# A helical minibinder against a Microviridae nonstructural protein

The starting design is a helical minibinder of 79 residues, modelled against a nonstructural protein from an unclassified member of the Microviridae. The target sequence may represent one domain of that protein.

Target sequence: MVLHGYSVFDRKALVYHAPWFAVSDGAAARSFADLATDPNTSVGRHPGDYVLFLVADWDDTAGVVVPIHPALHVVDALSLVPQRQPDFFSGTDDLTRAATNRNGKEVI

Starting design: SSPAEERAAILEEVDRIVEEEKKNPKAGRQAVMGARQVVADPDSTPEERERARKAIRKIVEDPDYGRRQALYNEQQANQ

A model of the two together, with the target as the first chain:
Amino acid sequence: MVLHGYSVFDRKALVYHAPWFAVSDGAAARSFADLATDPNTSVGRHPGDYVLFLVADWDDTAGVVVPIHPALHVVDALSLVPQRQPDFFSGTDDLTRAATNRNGKEVI
Amino acid sequence: SSPAEERAAILEEVDRIVEEEKKNPKAGRQAVMGARQVVADPDSTPEERERARKAIRKIVEDPDYGRRQALYNEQQANQ
């Protein structure tokens, strides 16, 4: 079984936080999203400054930490912050017209 | 006591720290690090390694573990 080591990178300070392990990118991203949506955390107050990276794998059968260099980008904190504002009508704008562009290159 | 009994006592202490992790992120980190040492120790038995692996999995599969670790690590970085 393999666990994955994740680190939050601070783009302003140019430093990686201490890592933690999770079973998948999705699990790590969920934990990161909890910070990104919490105004009491630095990630939540400044999501544009923080990025989640995969920095190591750990094989718990062999007992070996395998560093991943360069670190692999997982997700930006800004991508995990709700971007919708409450509005008083639904179905307008971003829901009704967004997906009609079939070029596949645009990511909102 | 024998070396085997000493390793068993270490693993029991790790299990005790694992139970505390749910209340204290620092204890959780220490428990994971201790269990990793057992997994990596060439003198550990297969049974000791498996017990240590299960302890690590139990900790990291807790839905709140990653959030608590990430928050703690942010706080340490921002001192």

The binder rests on two areas of the target. From helices 2 and 3, its R36, V39 and I56 gather around target W58, its R53 and R57 engage target D60, and its V60 meets target L3. Helix 4 runs from target S31, D34 and L35, past W20, to H17 and the segment T41 to V43.

Every structure and effect reported here is a computational prediction, not a measurement. Each round makes one or more swaps in the binder and is compared with the working design, the best found up to that point.

## Around target L3, W58 and H17

Round 1 makes the swap V60W in helix 3, and predicted binding is weaker. The valine lies against L3 on a target strand, whereas the tryptophan variant cannot be placed on the target with confidence. An indole ring may be too large for this space. The valine stays.

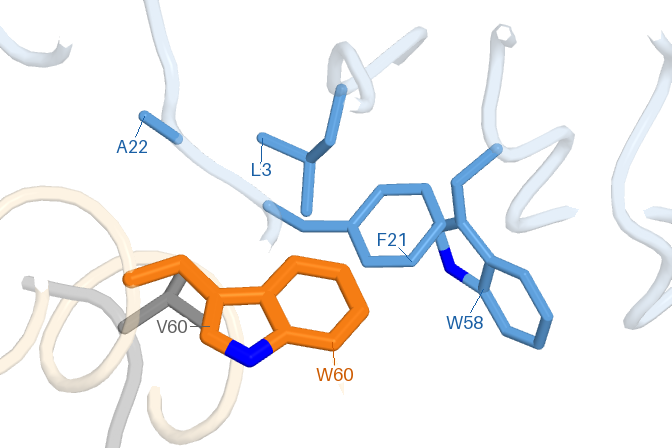
V60W is shown with the old side chain in gray, the new one in orange, and target L3, F21, A22 and W58 in blue. The close-ups each come from a single predicted structure, whose polar contacts are dashed; the discussion ignores those that don't recur across predictions.

In round 2, E74A in helix 4 brings a predicted loss. The glutamate touches target H17, T41 and S42 and hydrogen bonds to the backbone of S42 and V43. Alanine is probably too short to reach this surface, although the variant gives no reliable pose in which to check. It is set aside.

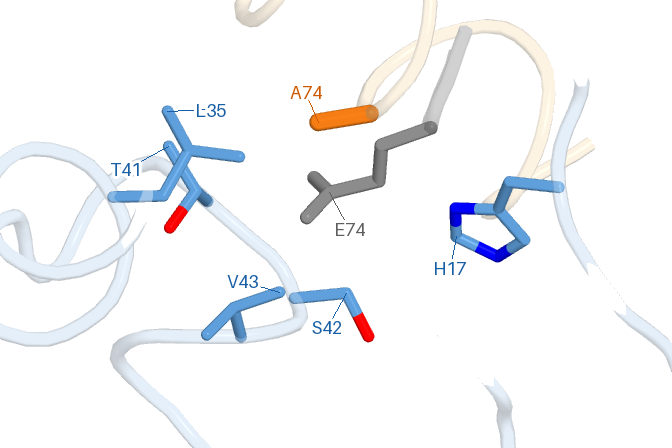
E74A is laid onto the earlier design's pose, beside target H17, T41, S42 and V43.

With V39M in helix 2, the swap of round 3, predicted affinity falls. The compact, branched valine fits against target W58 and D60. A longer side chain might crowd them, but the variant's binding mode is uncertain. Valine is retained.

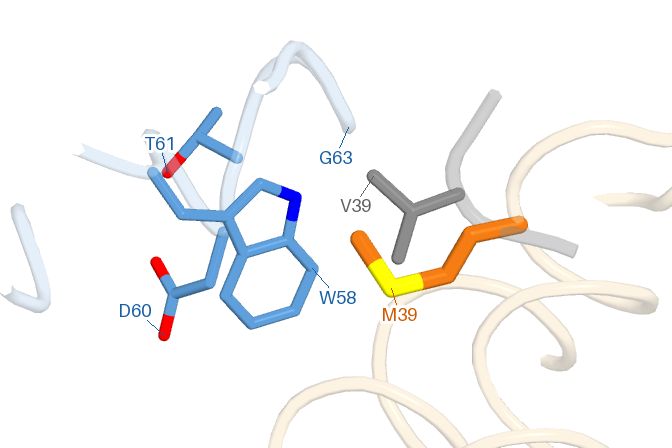
V39M is shown near target W58, D60, T61 and G63.

Round 4 pairs A77P with N78H at the end of helix 4 and is predicted to be deleterious. Binder A77 rests on target H17, and binder N78 only grazes target S42; after the swaps, no dependable pose emerges. Proline could distort the last helical turn, but its effect cannot be separated from that of the histidine. Neither is kept.

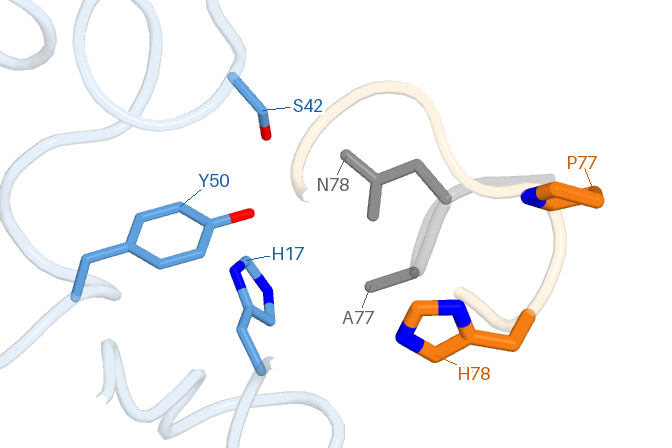
A77P and N78H are overlaid on the earlier design's pose, with target H17, S42 and Y50.

## Beside target V23 and S42

Round 5 introduces E61P in helix 3, and the result is a predicted loss. The glutamate makes only glancing contact with target V23, yet the variant has no convincing placement. Proline lacks the amide hydrogen used in helical hydrogen bonding, so the cost may lie in the binder's own shape. The swap is dropped.

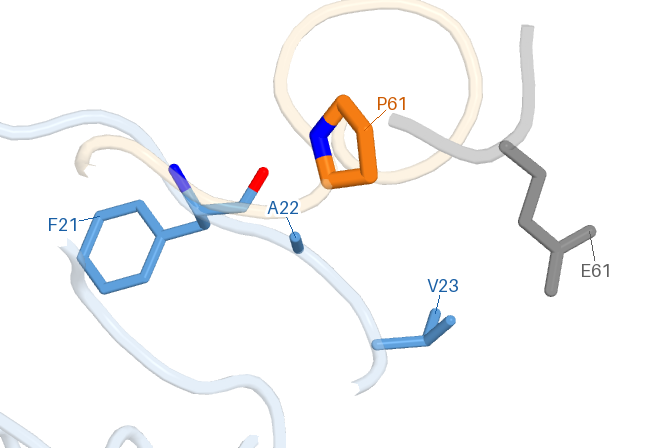
E61P is superposed on the earlier design's pose, near target F21, A22 and V23.

Round 6 tries E61W at the same position, and predicted binding is again weaker. The light touch on target V23 gives way to an uncertain pose, so the contacts offer no explanation. A bulky ring may be hard to accommodate at this edge. Glutamate remains.

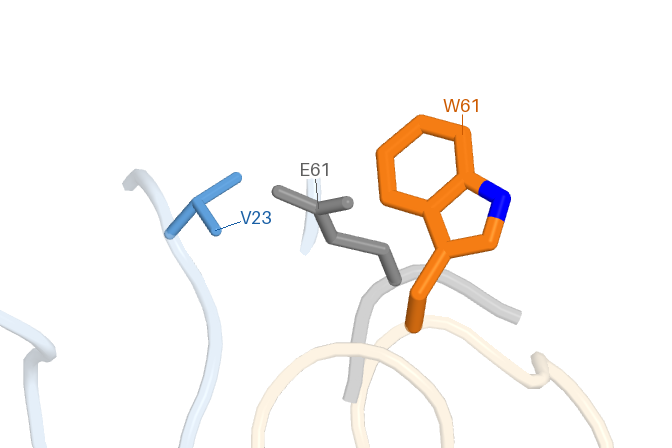
E61W is laid onto the earlier design's pose, next to target V23.

In round 7, E74Q lowers predicted affinity and is discarded. Glutamine has nearly the shape of glutamate but is uncharged, with an NH2 group in place of one oxygen. This could upset the hydrogen bonds to the backbone of target S42 and V43 while adding no nonpolar surface in return. The variant's pose is too doubtful to confirm it.

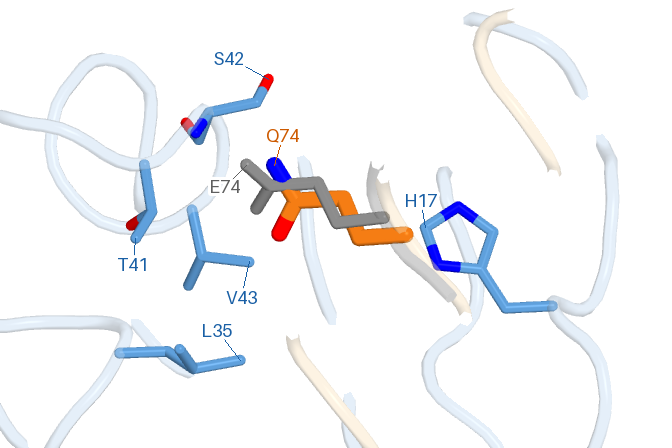
E74Q is shown among target H17, L35, T41, S42 and V43.

## Target D60 and the neighbouring aromatic rings

R53M in helix 3, tested in round 8, is predicted to be deleterious. The arginine lies along target D60 and hydrogen bonds to its backbone; with methionine, the binder is not reliably positioned. Methionine keeps much of the length but has no side-chain donor, which suggests that the polar tip matters. Arginine is kept.

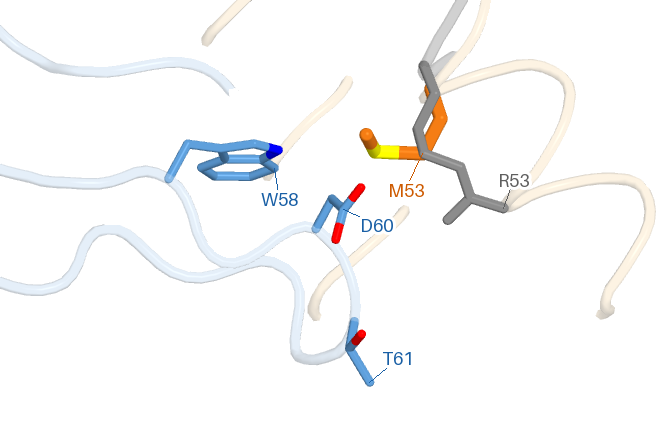
R53M is shown beside target W58, D60 and T61.

R36M in helix 2, tested in round 9, gives a large predicted gain. The arginine contacts target W58, whereas the methionine reaches both W58 and F21. Its flexible, sulfur-containing side chain suits aromatic rings, and it probably also avoids the cost of holding a charge against a nonpolar patch. This variant becomes the working design.

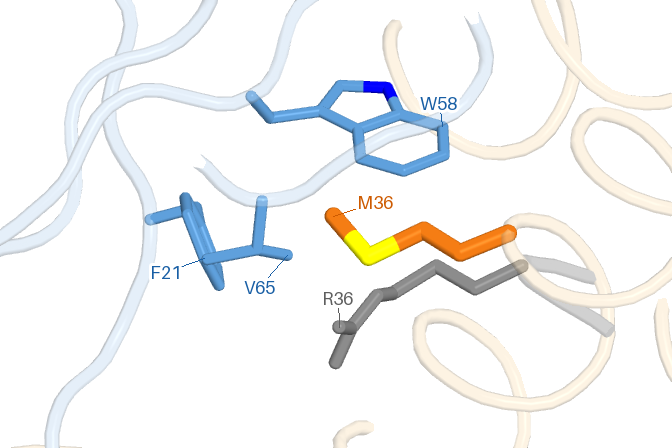
R36M is shown with target F21, W58 and V65.

## The rim of the interface

Round 10 makes the swap E61S, and predicted binding is about the same. Serine brushes target V23 as glutamate does, so the charge appears dispensable. It may be tolerated because it has neither the bulk of tryptophan nor the rigidity of proline, though those were tried before the binder had M36. The swap is not adopted.

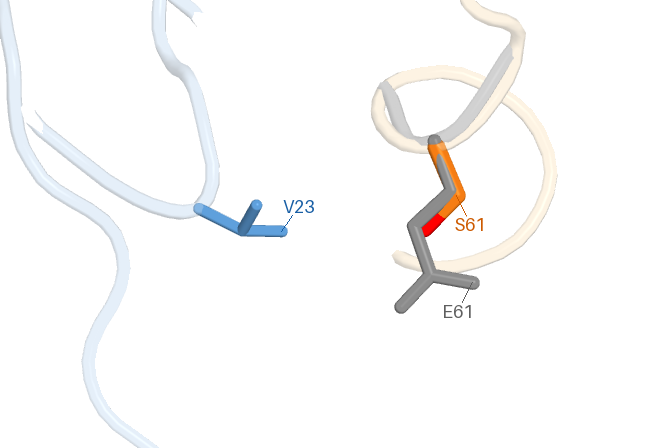
E61S is shown next to target V23.

In round 11, Q76L in helix 4 is predicted to be neutral. Neither side chain keeps a stable contact with the target, so the added nonpolar surface presumably has nothing to cover. The working design is unchanged.

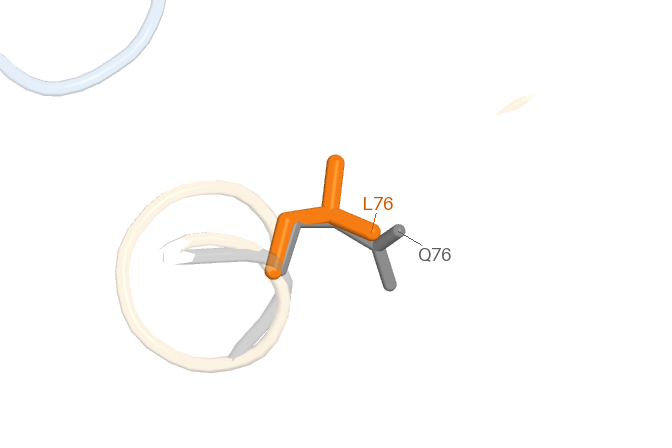
Q76L is shown with no target residue near enough to be drawn.

Round 12 combines Y65H and R67M in helix 4, with little change in predicted affinity. Binder position 65 skims target F21 with either ring. Binder M67 keeps the backbone hydrogen bond to target S31 and the contact with D34, and adds packing against S31 and L35. Elsewhere, binder V60 gains contact with target F21 and A22. Additional contacts thus need not improve a design, and the pair is not carried forward.

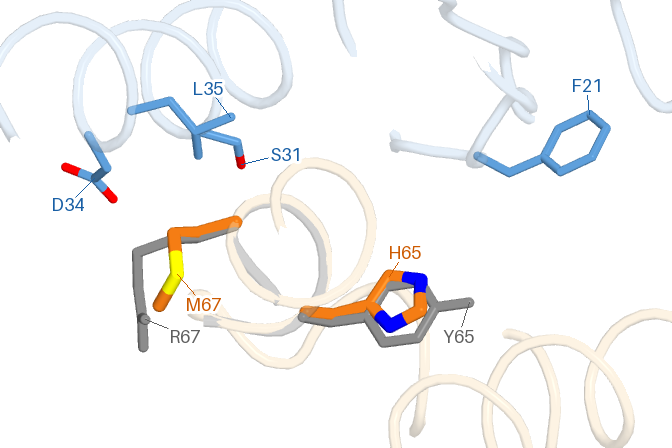
Y65H and R67M are shown with target F21, S31, D34 and L35.

Q30L in helix 2, the swap of round 13, leaves predicted binding essentially level. The position has no lasting contact with the target before or after, which fits the lack of an effect. Glutamine stays.

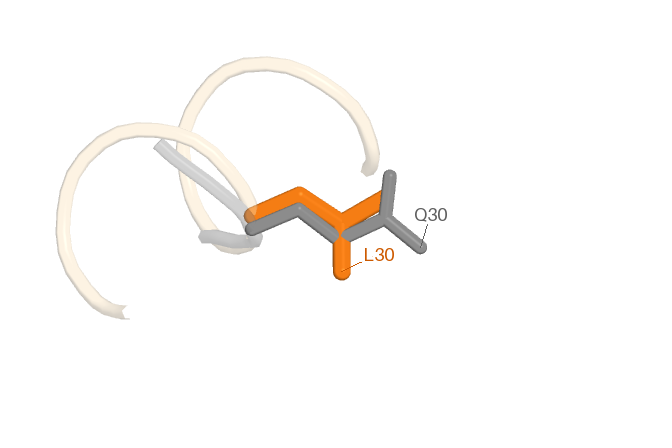
Q30L is shown alone, as no target residue lies within drawing range.

Round 14 introduces R57L in helix 3, and predicted affinity holds about steady. In the working design, the arginine leans on target M1 but no longer shows its initial salt bridge to target D60. Leucine gives up M1 and only just reaches target V23, so the M1 contact seems to contribute little. The swap is not taken up.

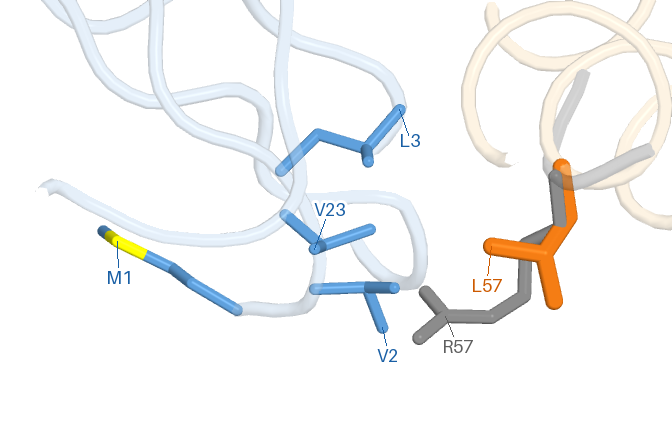
R57L is shown near target M1, V2, L3 and V23.

## Helix 4 and its partner surface

Round 15 combines D41G, in a binder loop, with E74L, and predicted binding is stronger. Binder position 41 has no persistent target contact in either form. At position 74, leucine gives up the hydrogen bonds to the target backbone and the packing against T41 and S42, keeps H17, and settles against V43 and Y50. Nonpolar packing may more than repay the lost bonds, where alanine is too short and glutamine too polar to do so. Glycine could also help by allowing other loop conformations, and neither swap is tested alone. Both enter the working design.

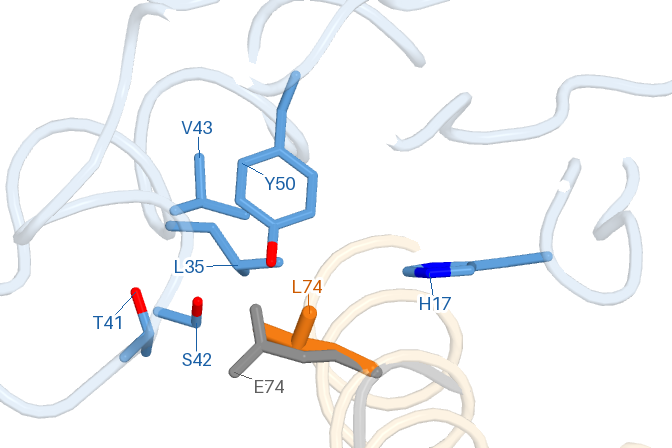
E74L is shown among target H17, T41, S42, V43 and Y50.

Round 16 combines G66K with L71N in helix 4, and predicted affinity falls sharply. Binder G66 lightly touches target W20 and S31, as binder L71 does target L35 and T41, while the variant has no trustworthy pose. Lysine may need room that glycine does not, and asparagine is both more polar and a poorer helix former than leucine. Either could be responsible, and both are rejected.

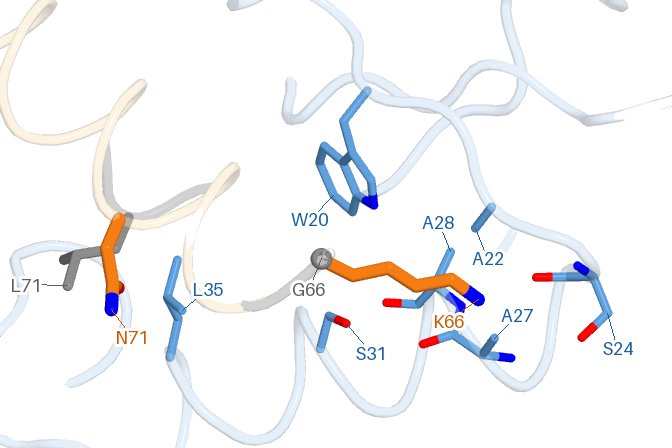
G66K and L71N are overlaid on the earlier design's pose, with target residues including W20, S31 and L35.

## The D60 loop and the surface from H17 to W20

In round 17, A40T in helix 2 together with L74H produces a large predicted loss. Threonine extends the alanine's contact with target G63 to W58 and D60. Histidine keeps target H17 but trades V43 and Y50 for T41 and S42, hydrogen bonding to the S42 backbone. Elsewhere, binder R53 exchanges its hydrogen bond to the backbone of target D60 for a salt bridge with that residue and a contact with target M1, and binder V60 leaves target L3. Lost nonpolar packing or a shift caused by the larger threonine could account for the result. The pair is discarded.

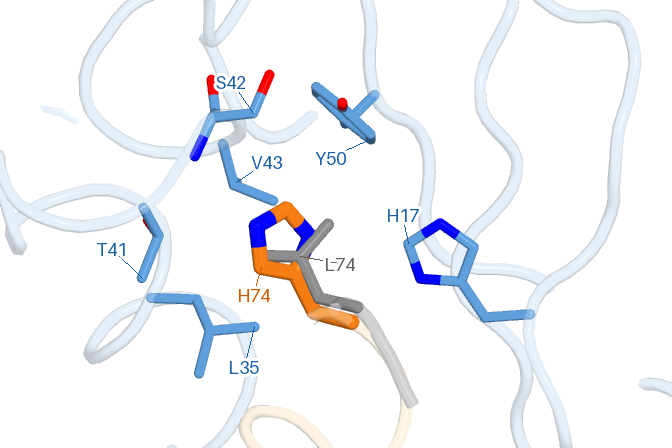
L74H is shown among target H17, T41, S42, V43 and Y50.

Round 18 makes the single swap R53H, and predicted binding is much weaker. Histidine still contacts target D60 but loses the hydrogen bond to its backbone, and a new contact between binder I56 and target M1 does not compensate. Taken with R53M, this suggests that the position needs both reach and a hydrogen bond donor. Arginine supplies both and remains.

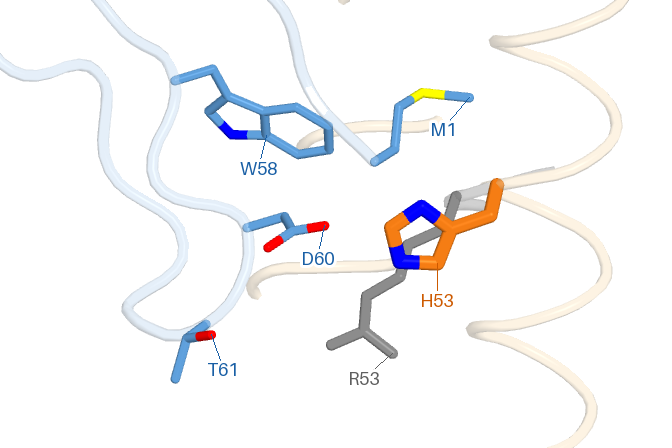
R53H is shown beside target M1, W58, D60 and T61.

R29A in helix 2 and A70L in helix 4, paired in round 19, are predicted to be strongly deleterious. Binder position 29 loses its faint contact with target A18 and P19. Binder A70 sits against target W20 and L35, and leucine there also reaches V8, S31 and F32. Meanwhile, binder L74 loses target H17, and binder E61 comes to rest on target V23. The larger side chain may wedge helix 4 out of position, although a cost from R29A cannot be excluded. Neither swap is kept.

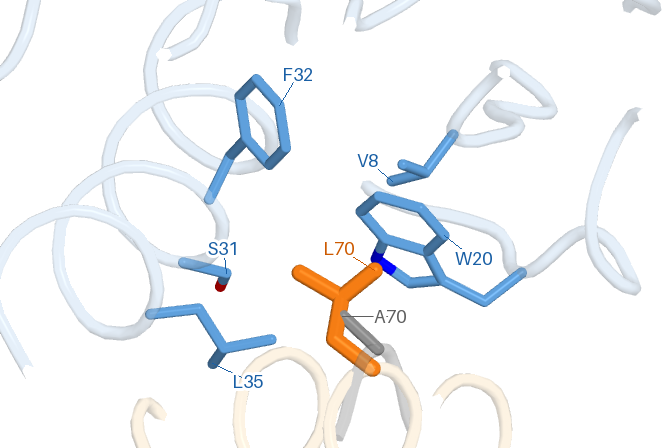
A70L is shown with target V8, W20, S31, F32 and L35.

## The interface as a whole

The best design overall is that of round 15, carrying R36M, D41G and E74L. Its interface is modelled with confidence, and its predicted binding is much stronger than that of the starting design.

Final design: SSPAEERAAILEEVDRIVEEEKKNPKAGRQAVMGAMQVVAGPDSTPEERERARKAIRKIVEDPDYGRRQALYNLQQANQ

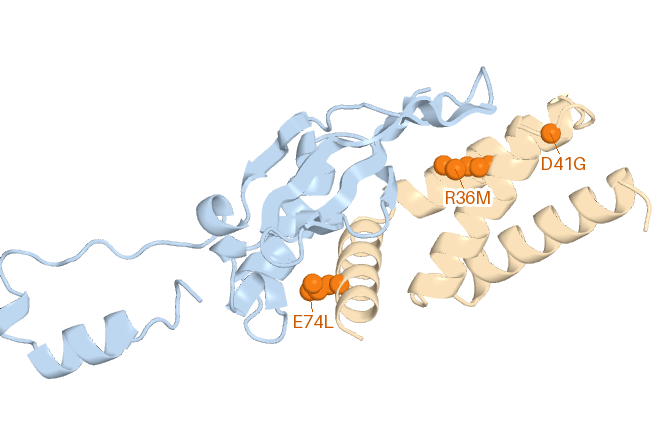
The final complex is shown with the target in pale blue, the binder in pale orange and the side chains that differ from the start as orange spheres.

The predictions favor a binder that covers two nonpolar patches with medium-sized hydrophobic side chains. Methionine at binder position 36, against target F21 and W58, has the clearest support. Leucine at 74, against target H17, V43 and Y50, is favored in combination with glycine at 41. At binder position 53 the preference is for arginine, a long donor that reaches the backbone of target D60.

Around these, the predictions favor keeping the binder's compact V39 and V60 and, on the weaker evidence of paired swaps, its A40, G66, A70 and A77. They disfavor proline or tryptophan at 61, methionine or histidine at 53, and the variants with alanine, glutamine or histidine at 74. Leucine away from the target, at 30 or 76, offers no predicted benefit. On this surface, a side chain's fit to its patch appears to matter more than how many target residues it touches.